The binder covers a patch of adrenal ferredoxin where an acidic helix, studded with hydrophobic side chains, lies beside a cysteine-bearing loop. It is an 89-residue minibinder that faces this surface with helices 1 and 4.

Target sequence: MDCSEDKVTVHFINRDGDKLTAEGKIGDSLLDVVVDSNLDIDGFGACEGTLACSTCHLIFEDQIFKKLDAITDEEMDMLDLAYGLTETSRLGCQICLKKFMNNMTVRVPEAVADVRQSIDMSKNS

Starting binder: SRRYEYFRERLRELFQEALDVYERGDPSGFEEVIENLYRVFYEMGLEDEETERFYEELKKVDFKNLKKVHLKIVKFLRILVRALRRREQ

Predicted complex (target, then binder):
Amino acid sequence: MDCSEDKVTVHFINRDGDKLTAEGKIGDSLLDVVVDSNLDIDGFGACEGTLACSTCHLIFEDQIFKKLDAITDEEMDMLDLAYGLTETSRLGCQICLKKFMNNMTVRVPEAVADVRQSIDMSKNS
Amino acid sequence: SRRYEYFRERLRELFQEALDVYERGDPSGFEEVIENLYRVFYEMGLEDEETERFYEELKKVDFKNLKKVHLKIVKFLRILVRALRRREQ
């Protein structure tokens, strides 16, 4: 049997309701989990964890959220610009797996509709 | 307040536009984002010389350096978000 002490299972509820399950190691960020497991979450982690986007925004269970490390000012600034913000929202690239997170469920927030399609963004409309 | 939410929504839209420009790799789109951020800064009634200098210096960055420009745009966004947050508090 492999040693499960270092492994953490996370369930991602995608925007369409699909449950995507992945395994990571303690210390991996949730961005690492999504990328390493090649989960089909559209647009996730666009800035590769550099706090230059909010595309790794995830919604946590209340019990899990209360145990997360304190949010930094830098993360808070970027999170304030996230669409679909909730009371238990964090940026997944800033959340590293710990044992208590095993079998947690996180939800991918609703996408901003692309109502501002690129055709109309250039002053042409 | 309604004014707070109005500006926050405009900043969100510009953040998304900046990311779209960065991801498609076309530096020509950055100028419009930067000018619109400055317009938001002005409309918010902020008269901050440091932010004015930041805007002027940002315009001089070589936009072909996509990552550098994007990170400076994010810094501009953070300046405005923090200013907006302080006024709400």

All structures and outcomes here are computed, so each verdict reflects a predicted interface score and no measured affinity. Every mutant is built from the best design so far, called the parent, and compared with it. Residues belong to the binder unless marked as the target's.

Problem: On helix 1, Arg12 hydrogen-bonds to the backbone of target Asp80 and Ala82 and rests against target Leu81. Leu11 grazes that leucine, and Glu13 grazes target Arg116. What does Leu11→Ile/Arg12→Tyr/Glu13→Asp do?

Solution: The mutant is far inferior by the score, and no reliable complex is predicted. Losing the arginine's backbone bonds is a plausible cause, though the swaps are not tested separately.

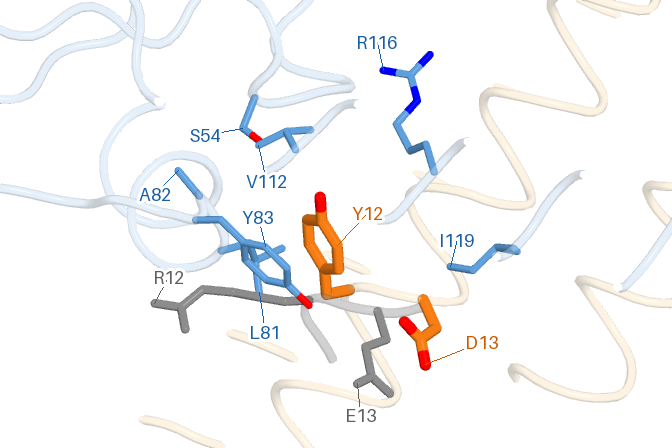
Arg12→Tyr/Glu13→Asp near target Leu81, Ala82, Tyr83 and Arg116, with old side chains gray, new ones orange and target residues blue. In every panel, a dashed line is a polar contact in that particular model; a bond that most other predictions lack is treated as absent in the text.

Problem: Phe54, on helix 3, has no lasting contact with the target. How does Phe54→Met fare?

Solution: It is predicted to diminish binding. Asp20 gains a salt bridge to target Arg116, but Leu77 leaves target Leu81, and Arg78 loses its packing with target Glu74 and its salt bridge to target Asp77. The swap may act indirectly by shifting helix 4.

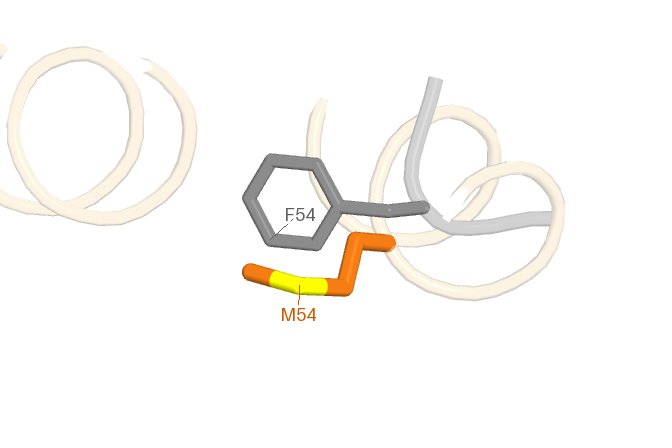
Phe54→Met, with no target residue near enough to show.

Problem: On helix 4, Val81 lies against target Leu81 and Arg82 forms a salt bridge with target Asp77. Glu17, on helix 1, makes no steady contact. What follows from Glu17→Ser/Val81→Ala/Arg82→Leu?

Solution: Predicted binding is greatly diminished, and the binder's placement becomes uncertain. Shrinking a hydrophobic contact while removing a positive charge probably leaves less to hold the acidic helix.

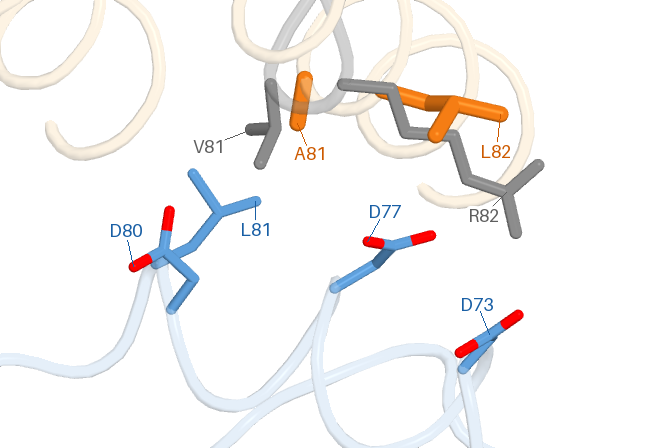
Val81→Ala/Arg82→Leu beside target Asp77, Asp80 and Leu81.

Problem: On helix 4, Arg78 lies along target Glu74, Asp77 and Met78, pairing with the aspartate, while Arg85 bridges target Asp77 and Asp80. Glu32, on helix 2, has no regular target partner. What about Glu32→Lys/Arg78→Pro/Arg85→Gln?

Solution: By the score this is far inferior, with no dependable binding arrangement. Both arginine charges are gone, and proline, which lacks a backbone NH, may also distort the helix.

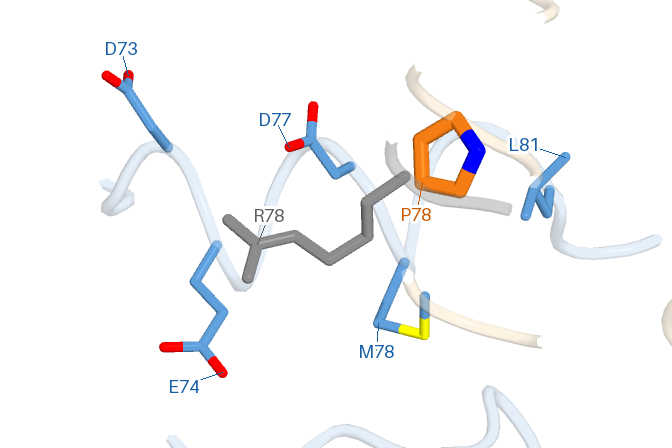
Arg78→Pro opposite target Glu74, Asp77 and Met78.

Problem: On helix 1, Arg8 brushes target Asp80, and Phe15 sits among target Ala52, Cys53, Met78 and Leu81. Val81 also meets that leucine. How does Arg8→Gln/Phe15→His/Val81→Ile compare?

Solution: It is predicted to boost binding and becomes the parent. Gln8 hydrogen-bonds to the backbone of target Asp80, His15 keeps the phenylalanine's partners except target Ala52, and the larger Ile81 reaches target Asp77, Asp80 and Leu81. Glu9 gains a hydrogen bond to target Tyr83, while His70 loses its bond to target Ala52 and Leu77 its contact with target Leu81. The added bonds and broader packing may outweigh these losses, but no single swap can take the credit.

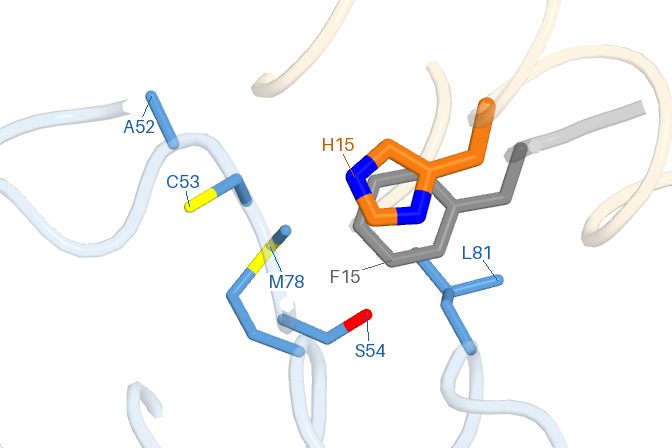
Phe15→His among target Ala52, Cys53, Met78 and Leu81.

Problem: Gln8 bonds to the backbone of target Asp80, Glu9 to target Tyr83, and Arg12 to the backbone of target Asp80 and Ala82. What comes of Gln8→Asn/Glu9→Arg/Arg12→Tyr?

Solution: The result is much inferior by the score. Asn8 keeps its bond, Arg9 finds no steady partner, and Tyr12 lies against target Tyr83 and Val112 without the backbone bonds. His15 gains a bond to target Ala52 but leaves target Met78 and Leu81. Aromatic packing may be a poor substitute for the lost polar network.

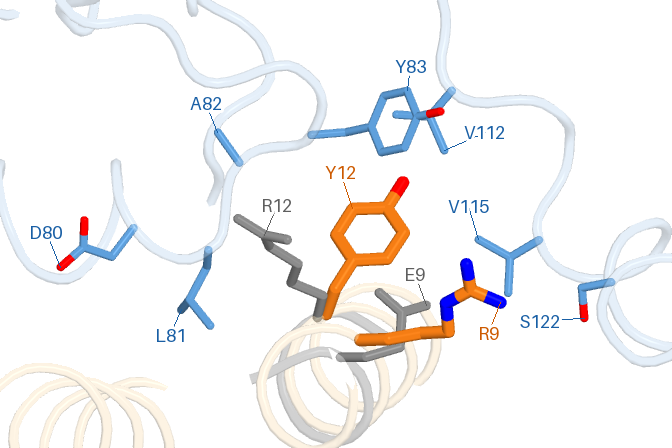
Glu9→Arg/Arg12→Tyr near target Asp80, Ala82, Tyr83 and Val112.

Problem: Arg85 touches target Met76 and forms salt bridges with target Asp77 and Asp80. What does Arg85→Asn do alone?

Solution: It is predicted to diminish binding sharply. Asn85 manages only a hydrogen bond to target Asp80. Elsewhere, His15 bonds to target Ala52, and Arg12 loses its packing against target Ala82. This acidic spot appears to need arginine's charge, its reach, or both.

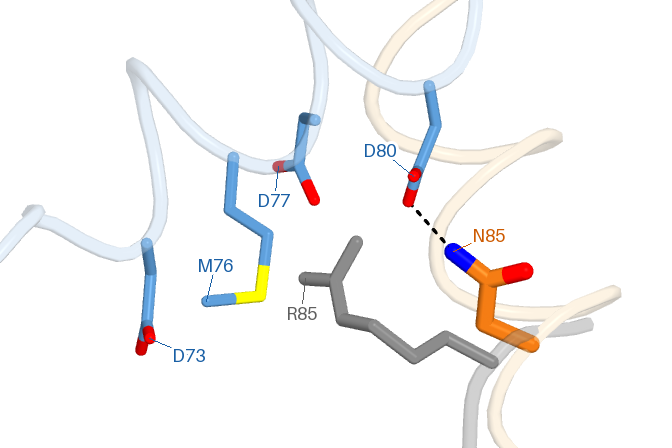
Arg85→Asn facing target Met76, Asp77 and Asp80.

Problem: His70, on helix 4, only skims target Ala52 in the parent. What is the effect of His70→Phe?

Solution: This mutant is superior by the score and is carried forward. Phe70 settles against target Ala52, and hydrogen bonds to the target's backbone appear from His15 to its Ala52 and from Arg78 to its Leu51 and Glu74. A nonpolar ring likely suits the alanine's methyl group and may help seat both helices.

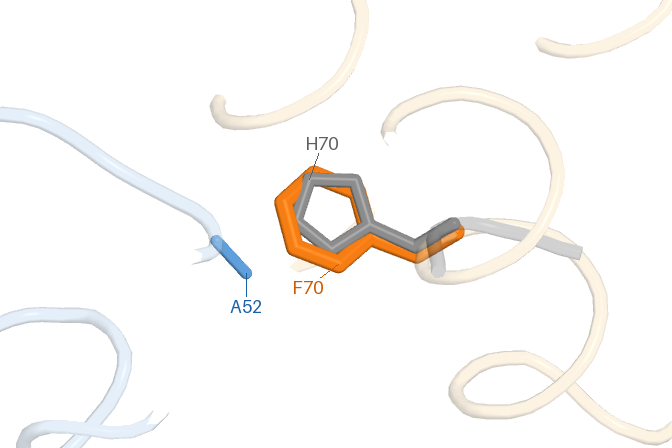
His70→Phe next to target Ala52.

Problem: Leu11 grazes target Leu81, and Val74, on helix 4, fits against target Ala52 and Met78. Arg78 now combines backbone bonds with its salt bridge to target Asp77. How does Leu11→Phe/Val74→Ile/Arg78→Tyr fare?

Solution: It is far inferior by the score and yields no trustworthy complex. Tyrosine cannot replace the arginine's charge, and added bulk at the other positions may contribute.

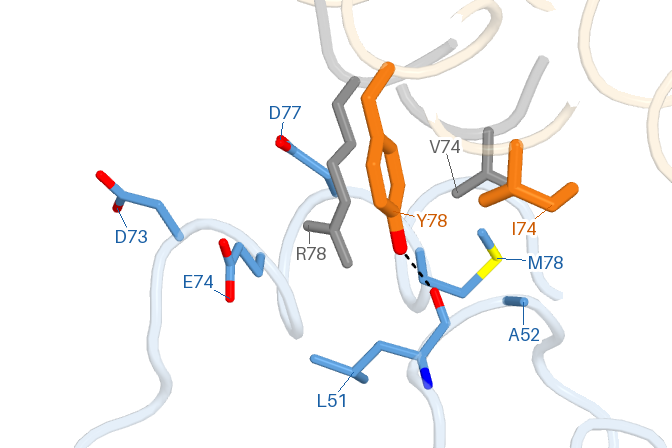
Val74→Ile/Arg78→Tyr by target Leu51, Ala52, Glu74, Asp77 and Met78.

Problem: Glu13 makes only glancing contact with target Tyr83. What happens with Glu13→Ala?

Solution: The score is essentially unchanged, and the parent keeps Glu13. Alanine skims the same tyrosine, suggesting that the glutamate adds little to the interface.

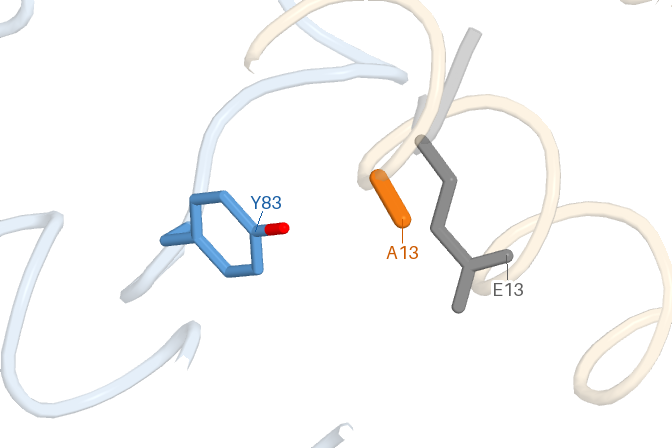
Glu13→Ala beside target Tyr83.

Problem: Leu11 lightly touches target Leu81, as Leu71 on helix 4 does target Ala52, while Arg82 pairs with target Asp77. What does Leu11→Trp/Leu71→Trp/Arg82→Ala bring?

Solution: Predicted binding falls steeply, and the binder cannot be placed with confidence. The missing salt bridge, crowding by the tryptophans, or both could be responsible.

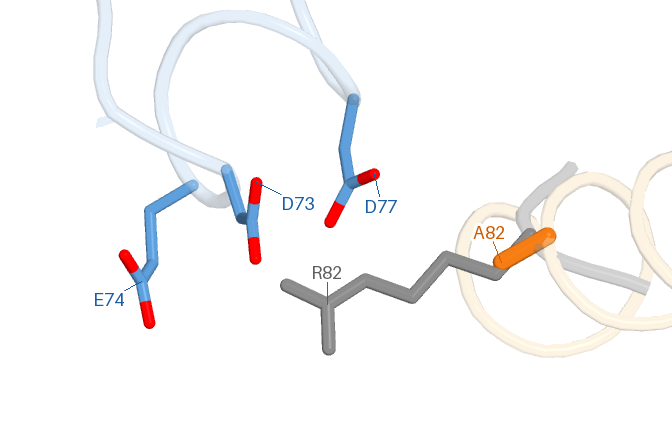
Arg82→Ala near target Asp73, Glu74 and Asp77, with the mutant overlaid on the parent's pose.

Problem: On helix 1, Tyr4 and Glu9 just reach target Asp80 and Tyr83, respectively, in this parent. Arg78 engages target Leu51, Glu74, Asp77 and Met78. How does Tyr4→Met/Glu9→Asp/Arg78→Pro compare?

Solution: The mutant is greatly inferior by the score, and its docking is unresolved. Proline in place of a well-connected helical arginine is again the likeliest cause, though other swaps accompany it.

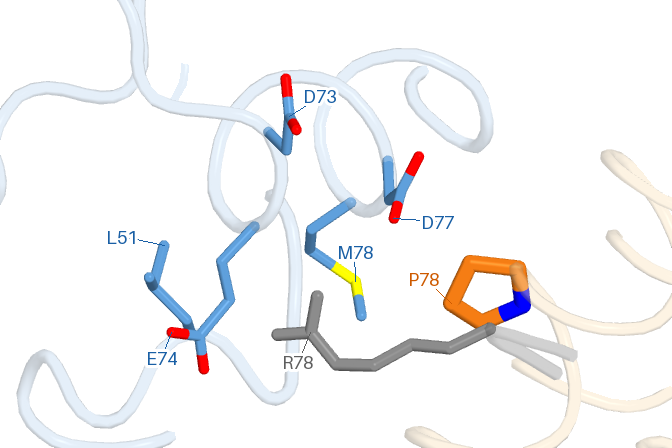
Arg78→Pro across from target Leu51, Glu74, Asp77 and Met78.

Problem: Gln8 and Arg12 bond to the backbone of target Asp80, and Arg12 also to that of target Ala82. Farther along helix 1, Leu19 meets target Ala46. What follows from Gln8→His/Arg12→His/Leu19→Tyr?

Solution: Binding is predicted to diminish greatly. His8 and Tyr19 retain their predecessors' contacts, but His12 bonds to the backbone of target Leu81 instead, and Arg78 loses its backbone bonds. Histidine may be too short to do the work of Arg12.

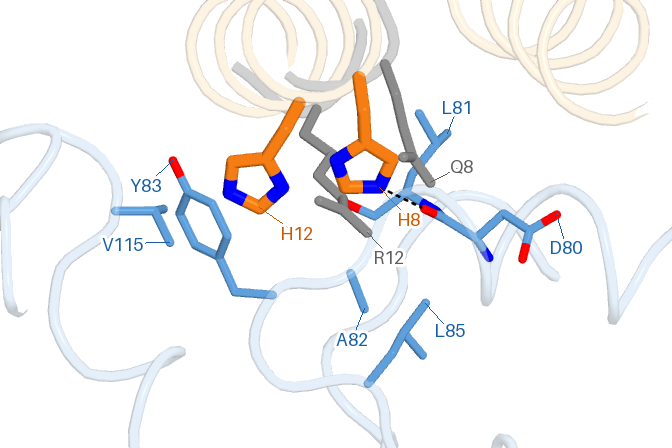
Gln8→His/Arg12→His along target Asp80, Leu81, Ala82 and Tyr83.

Problem: His15 bonds to the backbone of target Ala52 and contacts target Cys53 and Leu81. Leu11 brushes that leucine, and Arg85 bridges target Asp77 and Asp80. What about Leu11→Trp/His15→Phe/Arg85→Asn?

Solution: It proves far inferior by the score, with no convincing bound structure. Arg85→Asn is costly alone in an earlier parent and may suffice here, so this says little about position 15.

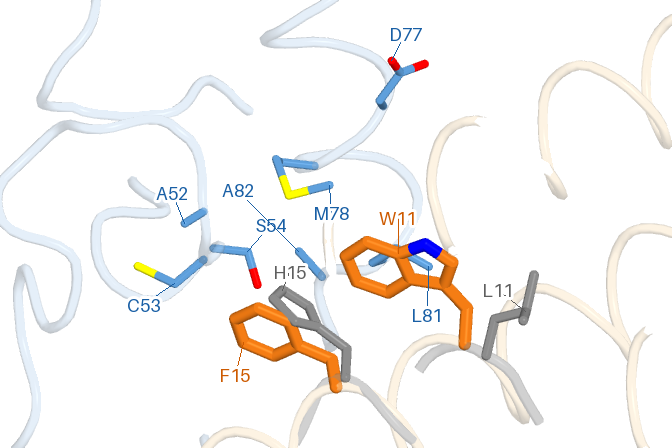
Leu11→Trp/His15→Phe near target Ala52, Cys53, Met78 and Leu81, with the mutant superimposed on the parent's pose.

Problem: Leu77, on helix 4, rests against target Leu81 in the current parent. What does Leu77→Tyr do?

Solution: Predicted binding is strongly diminished. Tyr77 contacts target Met78 and Leu81 and bonds to the backbone of target Asp77. However, Gln8, Arg12 and Arg78 lose backbone bonds to target Asp80, Ala82 and Glu74, respectively. The larger ring seems to gain its contacts by disturbing those around it.

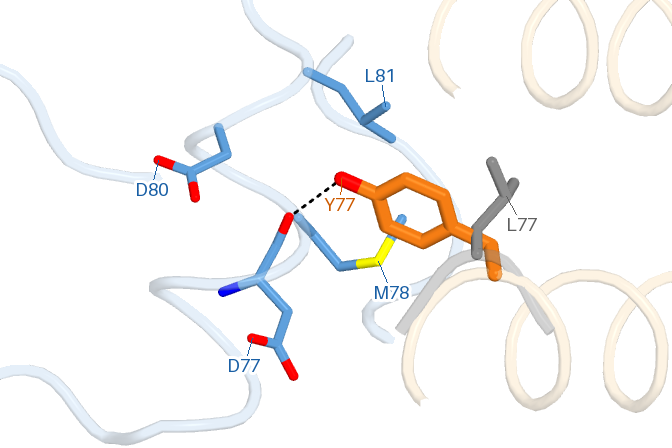
Leu77→Tyr against target Asp77, Met78 and Leu81.

Problem: Tyr4 skims target Asp80, Leu71 skims target Ala52, and Glu88, on helix 4, has no steady target contact. How does Tyr4→Phe/Leu71→Tyr/Glu88→Ala fare?

Solution: It is predicted to boost binding and replaces the parent. Tyr71 hydrogen-bonds to target Thr50 and lies against target Thr50 and Ala52, while Phe4 and Ala88 make no lasting contact. A ring bearing a hydroxyl plausibly suits this partly polar loop, although that swap is not isolated.

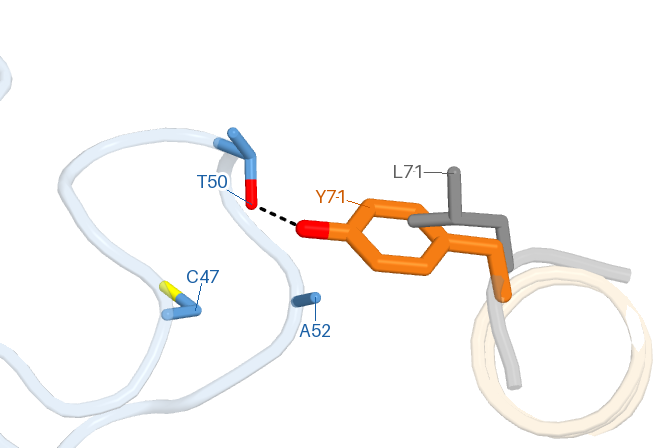
Leu71→Tyr beside target Cys47, Thr50 and Ala52.

The best design overall carries Tyr4→Phe/Arg8→Gln/Phe15→His/His70→Phe/Leu71→Tyr/Val81→Ile/Glu88→Ala. It is far superior to the start by the score, and its interface is predicted with confidence.

Final binder: SRRFEYFQERLRELHQEALDVYERGDPSGFEEVIENLYRVFYEMGLEDEETERFYEELKKVDFKNLKKVFYKIVKFLRILIRALRRRAQ

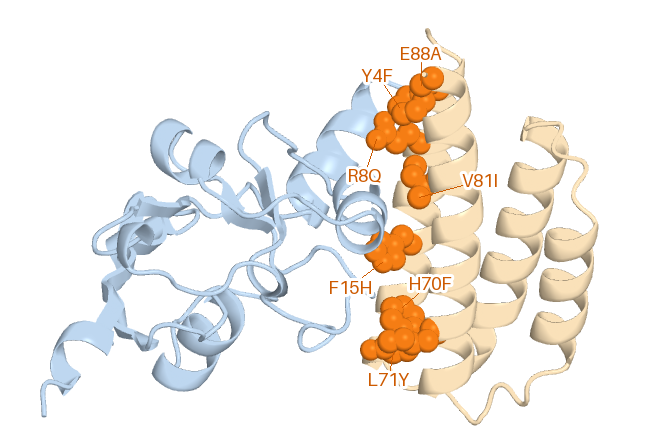
The final complex, with the target pale blue, the binder pale orange and side chains that differ from the start as orange spheres.

The predictions favor long, positive side chains along the target's acidic helix: Arg78, Arg82 and Arg85 facing target Glu74, Asp77 and Asp80. The evidence is cleanest for Arg85, which is swapped alone. On helix 1 they favor hydrogen-bond donors that reach the target's backbone, namely Arg12 together with Gln8 and His15, though this support comes from combined swaps.

Around target Met78 and Leu81, the preferred side chains are aliphatic, as in Val74, Leu77 and Ile81. The loop holding target Thr50 and Ala52 suits aromatic rings: Phe70 and probably Tyr71.

The predictions argue against replacing Arg12 or these helix 4 arginines, putting proline at position 78, or introducing tyrosine at 77. Even Phe54, outside the interface, is better kept than changed to methionine. A new contact is best judged by what happens to the rest of the interface.